Q: Which surface of the target, a pyruvate kinase C-terminal domain-containing protein from an Actinomycetota bacterium, does this 68-residue minibinder cover?

The target: MTERAERESAYRQWANRLGRVQRSLPSVVTDNDRITFAITHAAQQAAVDIGASAILCCTRSGNTARAMARFRPEARLIGLSPNLGTVRSMTLSWGVEPLQVDVYRSIDDLVWFAVERSVGSGAVKHGELVVVLAGEPRRGTGGATDVLRVVRVT

The starting binder: GKVTYRVVAPPGSDDFRALLKAVADALGITVEELIKKMAEGDTPAVLTAKDDKDGKIVLTLEVEVDDS

This is the structural model for those sequences.
């Protein structure tokens, strides 16, 4: 069922894989839902297991935030988008706190700005653990949200 | 130095806790101890989802620890 962990540098390989994933991901057949379901299900499990205070959904379309909301997480659910139209649409979604973030060049920047923006809004506080969902930040088409990161708010 | 543990789930598995347990086993600690390390900010964790050739989702968990 599970494979043993391998020793290697996580940060650079993780960032490199994210930079390449956009080309290697096949289209989700009729439903972006397969990847979205897997990552939001994992986020629900992770948030419970680590006692996360919030789940930060970085999403261009709002789809990931809506999918996450269906799990009814006990953690606060924050939807972050660089697209103002998406932010506005998320204000209509039950259980999602919408925030706008600026456009950014990398997933690491997105995670950093999502956390910073969430702290600035009062949604999360120093010392709390959060789960951050993210994906390829720029492609014109909505890329899948395919990365989950556990972050301690510093 | 920093060391990265990487676990790749069987295609179609979405069991985050099993992945976490695999990392904890490799570290020789309990899942609870690993979660405690993550809560204290000592152990960054990243989970990625990829579509494989068969249309199944493959989850990979990477956990970085400071092995001093």
């Amino acid at each position: 069922m599970t494979e043993r962990a391998e020793r290697e540098s996580a940060y650079r390989q993780w960032a490199n894989r994210l930079g390449r994933v956009q080309r290697s991901l096949p289209s989700v057949v009729t439903d972006n839902d397969r990847i979205t379901f897997a990552i939001t299900h994992a986020a629900q499990q992770a948030a419970v297991d680590i006692g996360a205070s919030a789940i930060l959904c970085c999403t261009r379309s709002g789809n990931t935030a809506r999918a996450m909301a269906r799990f009814r997480p006990e953690a606060r659910l924050i939807g972050l988008s660089p697209n103002l139209g998406t932010v506005r649409s998320m204000t209509l979604s039950w259980g999602v706190e919408p925030l706008q973030v600026d456009v950014y060049r990398s997933i690491d920047d997105l995670v950093w700005f999502a956390v910073e923006r969430s702290v600035g809004s009062g949604a999360v506080k120093h010392g709390e653990l959060v789960v951050v969902l993210a994906g390829e930040p720029r492609r014109g088409t909505g890329g899948a949200t395919d990365v989950l990161r556990v972050v301690r708010v510093t | 130095g920093k060391v990265t543990y990487r676990v790749v789930a069987p295609p179609g598995s979405d069991d985050f806790r099993a992945l976490l347990k695999a990392v904890a086993d490799a570290l020789g600690i309990t899942v609870e101890e690993l979660i405690k390390k993550m809560a204290e900010g000592d152990t960054p964790a990243v989970l990625t989802a990829k579509d494989d050739k068969d249309g199944k989702i493959v989850l990979t968990l990477e956990v970085e620890v400071d092995d001093s």

A: It covers a helical face and the neighbouring edge of a sheet. The binder's second strand pairs with the target's strand at Asp146, Leu148 and Val150, while its helices rest near target Ala46, Ile50 and Leu129. All structures and effects on binding here are computed, not measured.

Q: The first round changes the binder's Met38 to Ala and Ala49 to Gly. What happens?

A: The modelled interface deteriorates sharply, and no reliable pose emerges. Met38 had lain against target Val150, and Ala49 had paired with target Asp146. Lost packing or a floppier strand could be responsible.

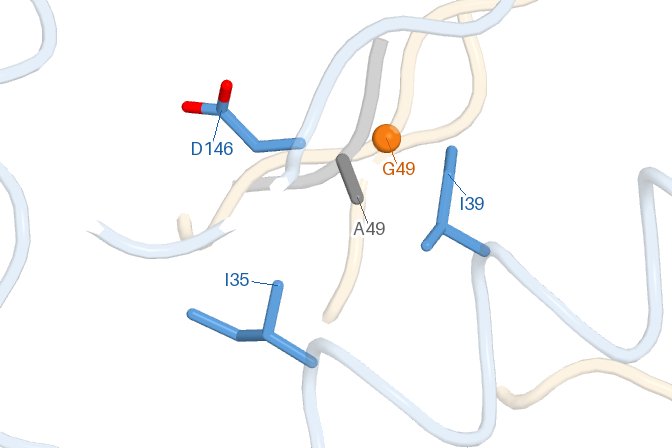
Ala49 to Gly near target Ile35, Ile39 and Asp146, with the old side chain gray, the new orange and target residues blue. Here and below, any dashes link polar atoms that lie close in one sampled model; the text follows the consensus of the predictions, so the two can differ.

Q: What about Ser13 to Pro, in a binder loop?

A: It ranks better and becomes the running best. Ser13 had no stable contact; now the pose shifts, and the backbones of Pro13 and binder Asp15 hydrogen-bond to target Gln45. Binder Asp14 leaves target His41, and binder Arg17 leaves target Asp49. Proline may stiffen the loop in a useful shape.

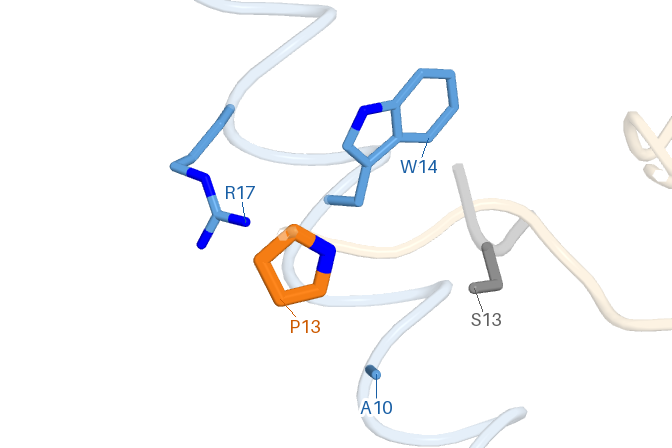
Ser13 to Pro, with target Ala10, Trp14 and Arg17.

Q: And Pro44 to Glu with Val46 to Thr, in the pairing strand?

A: The modelled interface improves, so both carry forward. Val46 only leaned on target Arg149, whereas the similarly shaped threonine hydrogen-bonds to it. Glu44 loses proline's faint touch on target Val150, and binder Arg17 returns to target Asp49. Removing a strand proline may also help, so the credit is shared.

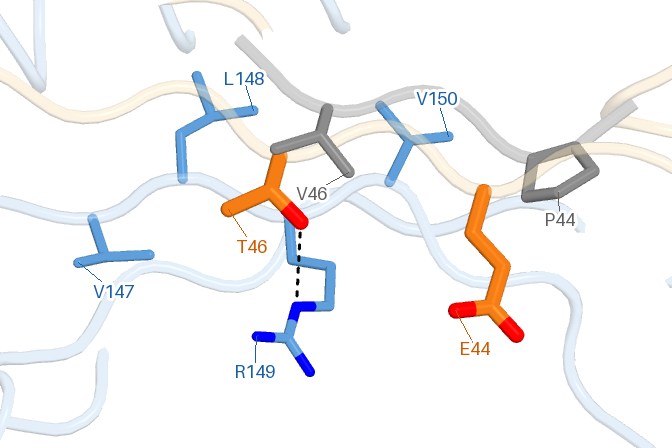
Val46 to Thr and Pro44 to Glu, with target Val147 through Val150.

Q: How does Ala49 to Met fare?

A: It ranks far worse. The backbone still pairs with target Asp146, and methionine adds contact with target Ala38 and Ile39. Its long side chain may crowd that space despite the extra packing.

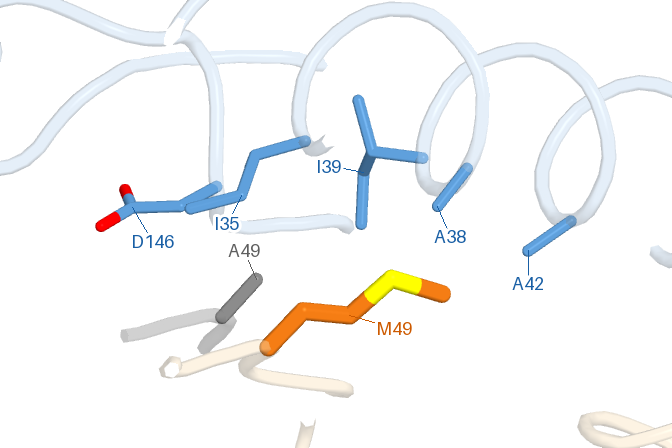
Ala49 to Met, with target Ile35, Ala38, Ile39 and Asp146.

Q: What comes of Phe16 to Arg with Ile35 to Asn, in the binder's helices?

A: The design is far less likely to bind, by the model, and has no dependable pose. Phe16 had covered target Ala46, Ile50 and Val150, and binder Ile35 also met Ile50. Polar replacements probably suit this greasy patch poorly, though their effects cannot be separated.

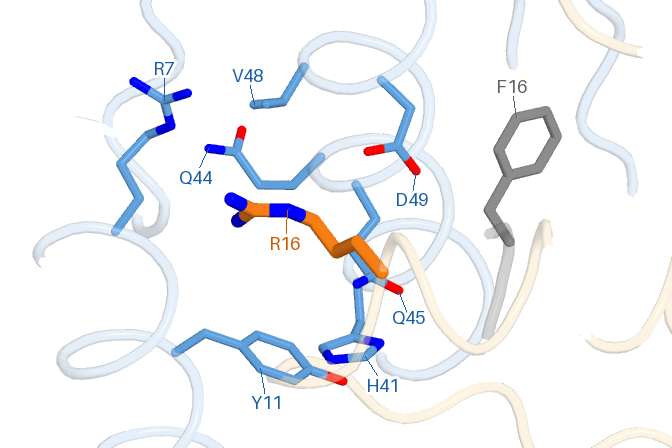
Phe16 to Arg, with target His41, Gln45 and Asp49.

Q: And the binder's Ile35 to Val alone?

A: That is predicted to be neutral, and isoleucine stays. The pose shifts, but valine still reaches target Ile50, so a slightly smaller hydrophobic residue seems sufficient.

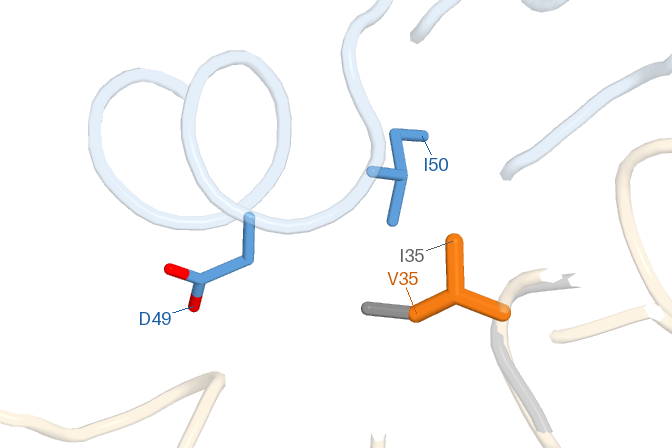
Binder Ile35 to Val, with target Asp49 and Ile50.

Q: What does Ala45 to Val do?

A: This mutation is predicted to be beneficial and joins the running best. Like alanine, valine pairs with target Val150 through the backbone and rests against it, and binder Met38 now regains contact there. Valine favors strands and probably fills this spot more snugly.

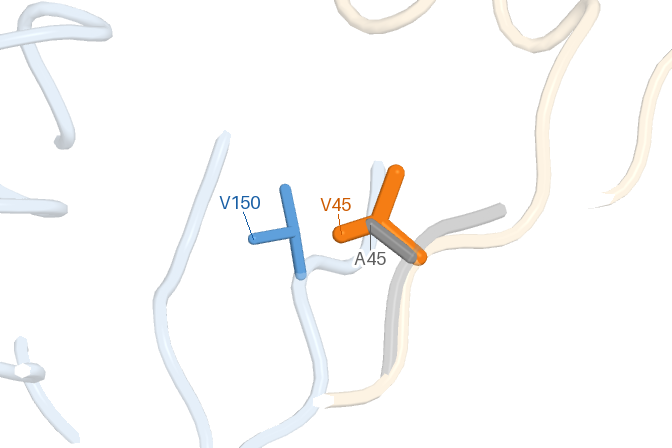
Ala45 to Val, with target Val150.

Q: Next, Glu40 to Leu with Ala49 to Lys?

A: The pair ranks far worse, with no trustworthy pose. Glu40 only grazed target Arg152, while Ala49 was paired with target Asp146. A long, charged lysine facing the target's hydrophobic helix is the likelier cause, though it is not isolated.

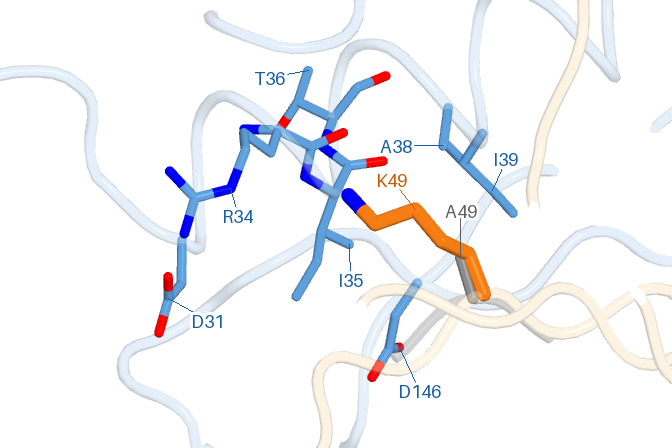
Ala49 to Lys, with target Ile35, Ala38, Ile39 and Asp146.

Q: How about Ala49 to Val with Asp51 to Leu?

A: The modelled interface improves, giving a new running best. Val49 keeps the backbone pairing and nestles against target Ile35, Ala38 and Ile39, plausibly fitting where methionine is too long. Asp51 had sat beside the target's equally negative Asp31; leucine removes that repulsion and touches both Asp31 and target Ile35. Either mutation or both could supply the gain.

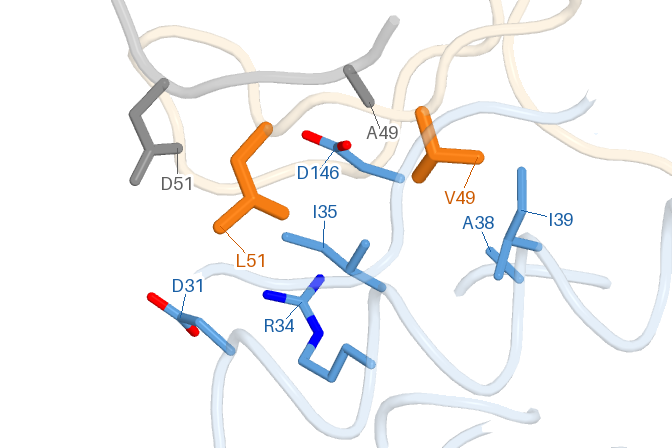
Ala49 to Val and Asp51 to Leu, with target Asp31, Ile35, Ala38 and Ile39.

Q: What follows from Asp15 to Thr with Leu19 to Ala?

A: The ranking hardly moves, so neither is kept. Position 15 loses its backbone hydrogen bond to target Gln45, but binder Gly12 gains one. Binder Leu47 meets target Ala42 while Phe16 leaves target Val150, so the changes may cancel. Position 19 makes no lasting contact either way.

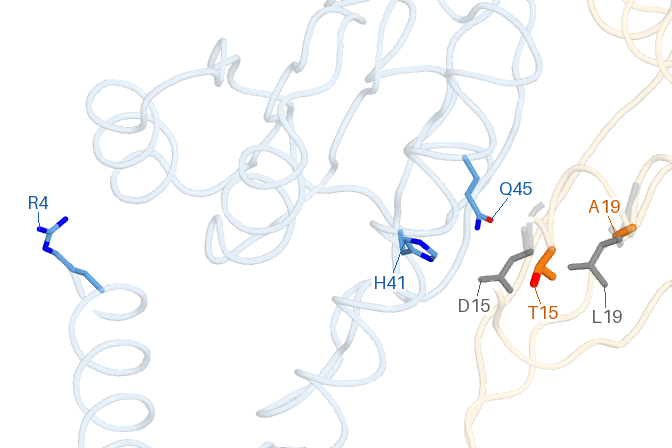
Asp15 to Thr and Leu19 to Ala, with target Arg4, His41 and Gln45.

Q: And Pro10 to Met with Glu40 to Asp?

A: The modelled interface holds level, and the running best stands. Position 10 stays off the target, and aspartate brushes target Arg152 as glutamate did. Binder Arg17 gains a salt bridge to target Asp49, while Phe16 loses target Val150.

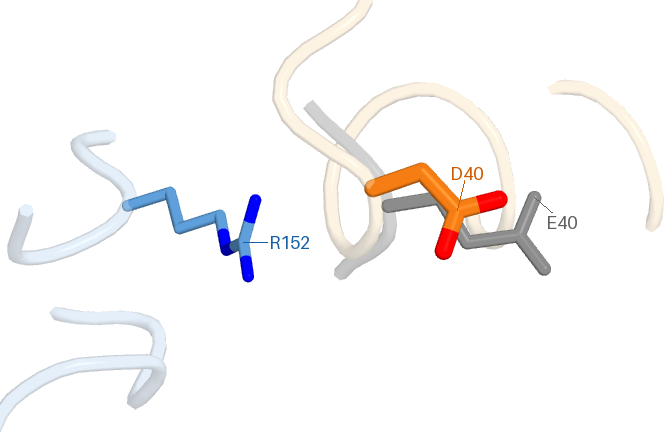
Glu40 to Asp, with target Arg152.

Q: What of Phe16 to Tyr with Leu59 to Met?

A: They rank worse. The pose shifts, and tyrosine lies on target Ala42, Gln45 and Ala46, away from Ile50 and Val150. Binder Met38 also leaves Val150, and the Arg17 salt bridge to target Asp49 appears without rescuing the design. Position 59 makes no steady contact, which suggests the added hydroxyl disturbs the hydrophobic packing.

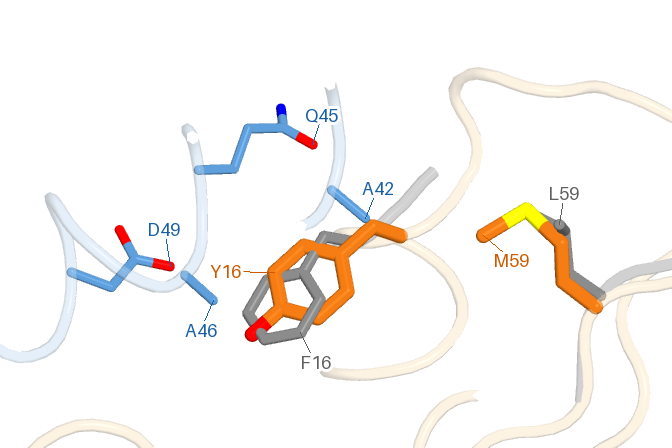
Phe16 to Tyr and Leu59 to Met, with target Ala42, Gln45, Ala46 and Asp49.

Q: How do Arg6 to Glu and Pro11 to Leu turn out?

A: They are predicted to be deleterious. Neither original residue held the target, and Leu11 merely skims target Tyr11, Ala38 and His41. Yet binder Phe16 loses target Ile50 and Val150, and Asp15 loses its bond to target Gln45. The effect looks indirect, perhaps through a looser loop.

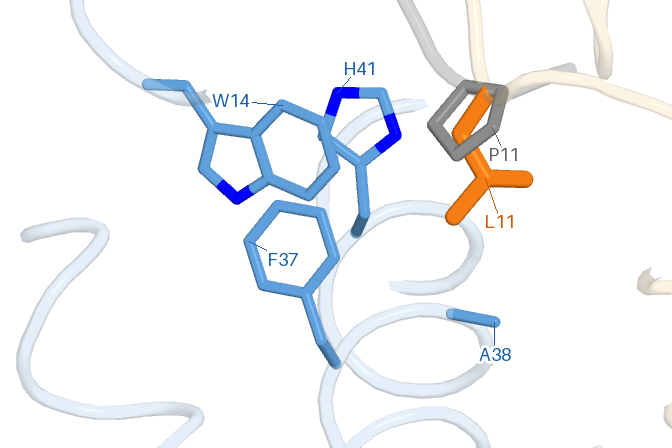
Pro11 to Leu, with target Trp14, Phe37, Ala38 and His41.

Q: What about Glu40 to Gln?

A: It ranks about the same and is not kept. Both side chains only brush target Arg152, so the charge seems to contribute little.

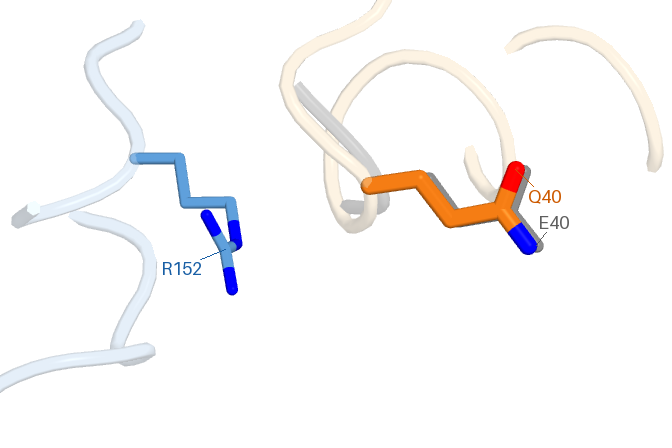
Glu40 to Gln, with target Arg152.

Q: And Lys37 to Leu, in the binder's second helix?

A: The prediction is neutral, and lysine remains. Neither residue engages the target, so the added hydrophobic surface has no partner there.

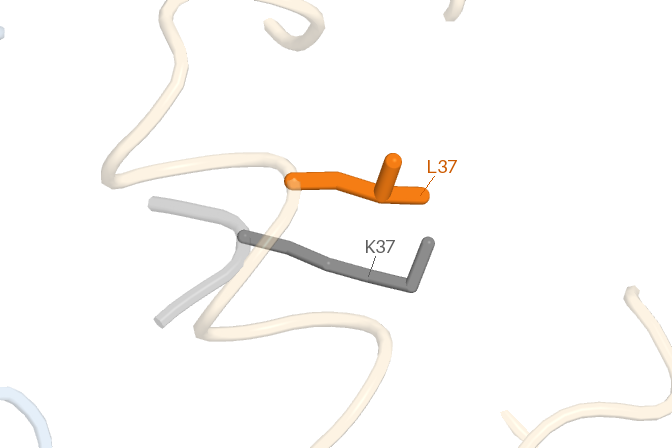
Lys37 to Leu, with no target residue close enough to draw.

Q: What happens with Glu40 to Ser?

A: The design is about as likely to bind, by the model, and glutamate stays. Serine has the same marginal contact with target Arg152, suggesting that length matters little here too.

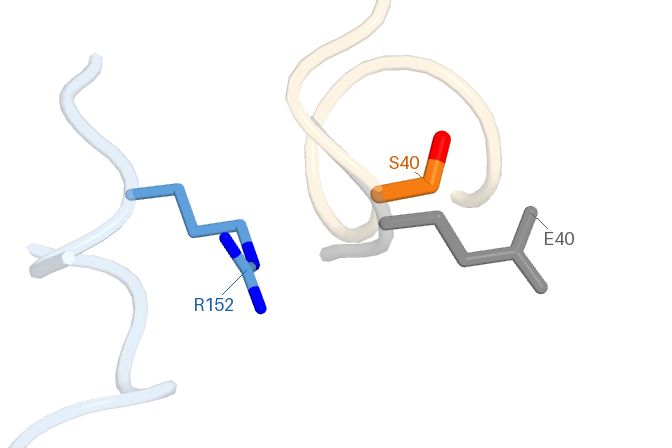
Glu40 to Ser, with target Arg152.

Q: And Pro11 to Leu together with Phe16 to Tyr?

A: The modelled interface deteriorates markedly. Leu11 finds no steady contact, and tyrosine again trades target Ile50 and Val150 for Ala42. Binder residues 13, 15 and 16 all lose their backbone bonds to target Gln45, so disruption of the loop may compound the poorer packing.

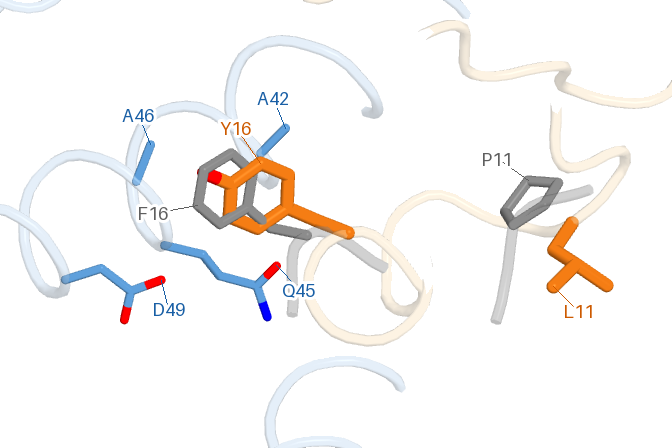
Phe16 to Tyr and Pro11 to Leu, with target Ala42, Gln45, Ala46 and Asp49.

Q: How does Phe16 to Tyr do with the binder's Ala39 to Val?

A: That combination ranks worse. Val39 keeps alanine's contacts with target Leu129 and Arg152 and adds target Ile50. But the pose shifts, and both Tyr16 and Met38 lose target Val150. Tyrosine never appears alone, but it is common to these three setbacks.

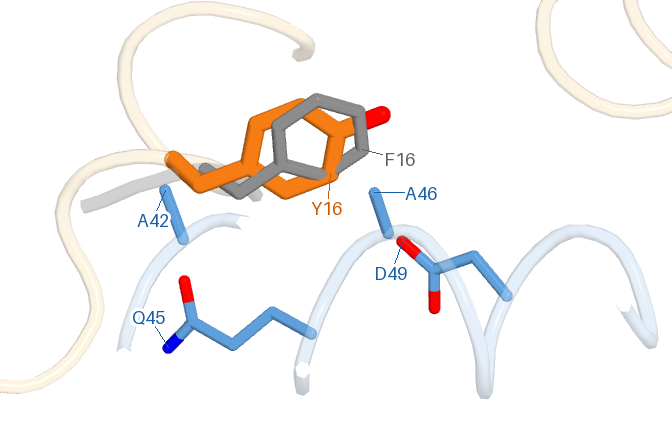
Phe16 to Tyr, with target Ala42, Gln45, Ala46 and Asp49.

Q: And Asp14 to Glu?

A: It is predicted to be neutral and is not adopted. Either acid makes only glancing contact with target Gln45, and binder Phe16 slips off target Val150 at no evident cost.

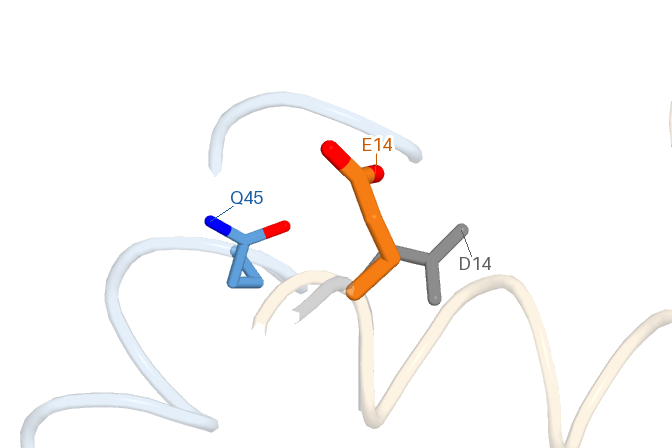
Asp14 to Glu, with target Gln45.

Q: Which design is best overall?

A: The one carrying Pro13, Glu44, Val45, Thr46, Val49 and Leu51. It ranks far better than the start, and its interface is predicted with confidence.

Its sequence: GKVTYRVVAPPGPDDFRALLKAVADALGITVEELIKKMAEGDTEVTLTVKLDKDGKIVLTLEVEVDDS

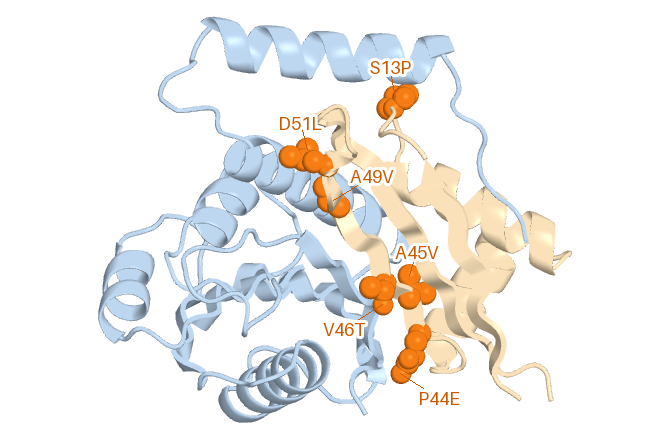
The whole final complex, with the target pale blue, the binder pale orange and side chains that differ from the start as orange spheres.

Q: What does this target want from a binder?

A: The predictions favor a strand whose residues 45, 47 and 49 pair with target Val150, Leu148 and Asp146. Compact, branched valine suits 45 and 49. The favored design also offers a hydroxyl at 46 to target Arg149 and an uncharged, hydrophobic residue at 51 beside target Asp31 and Ile35.

Over the patch of target Ala46, Ile50 and Val150, the predictions favor phenylalanine at binder 16, supported by isoleucine or valine at 35 and methionine at 38. Proline at 13 appears to position the backbone for target Gln45. Binder positions 14, 37 and 40 tolerate the changes tried alone.

They disfavor methionine at 49. From combined mutations, they also argue against glycine or lysine there, tyrosine at 16, polar residues on the hydrophobic patch, and replacing Pro11 with leucine.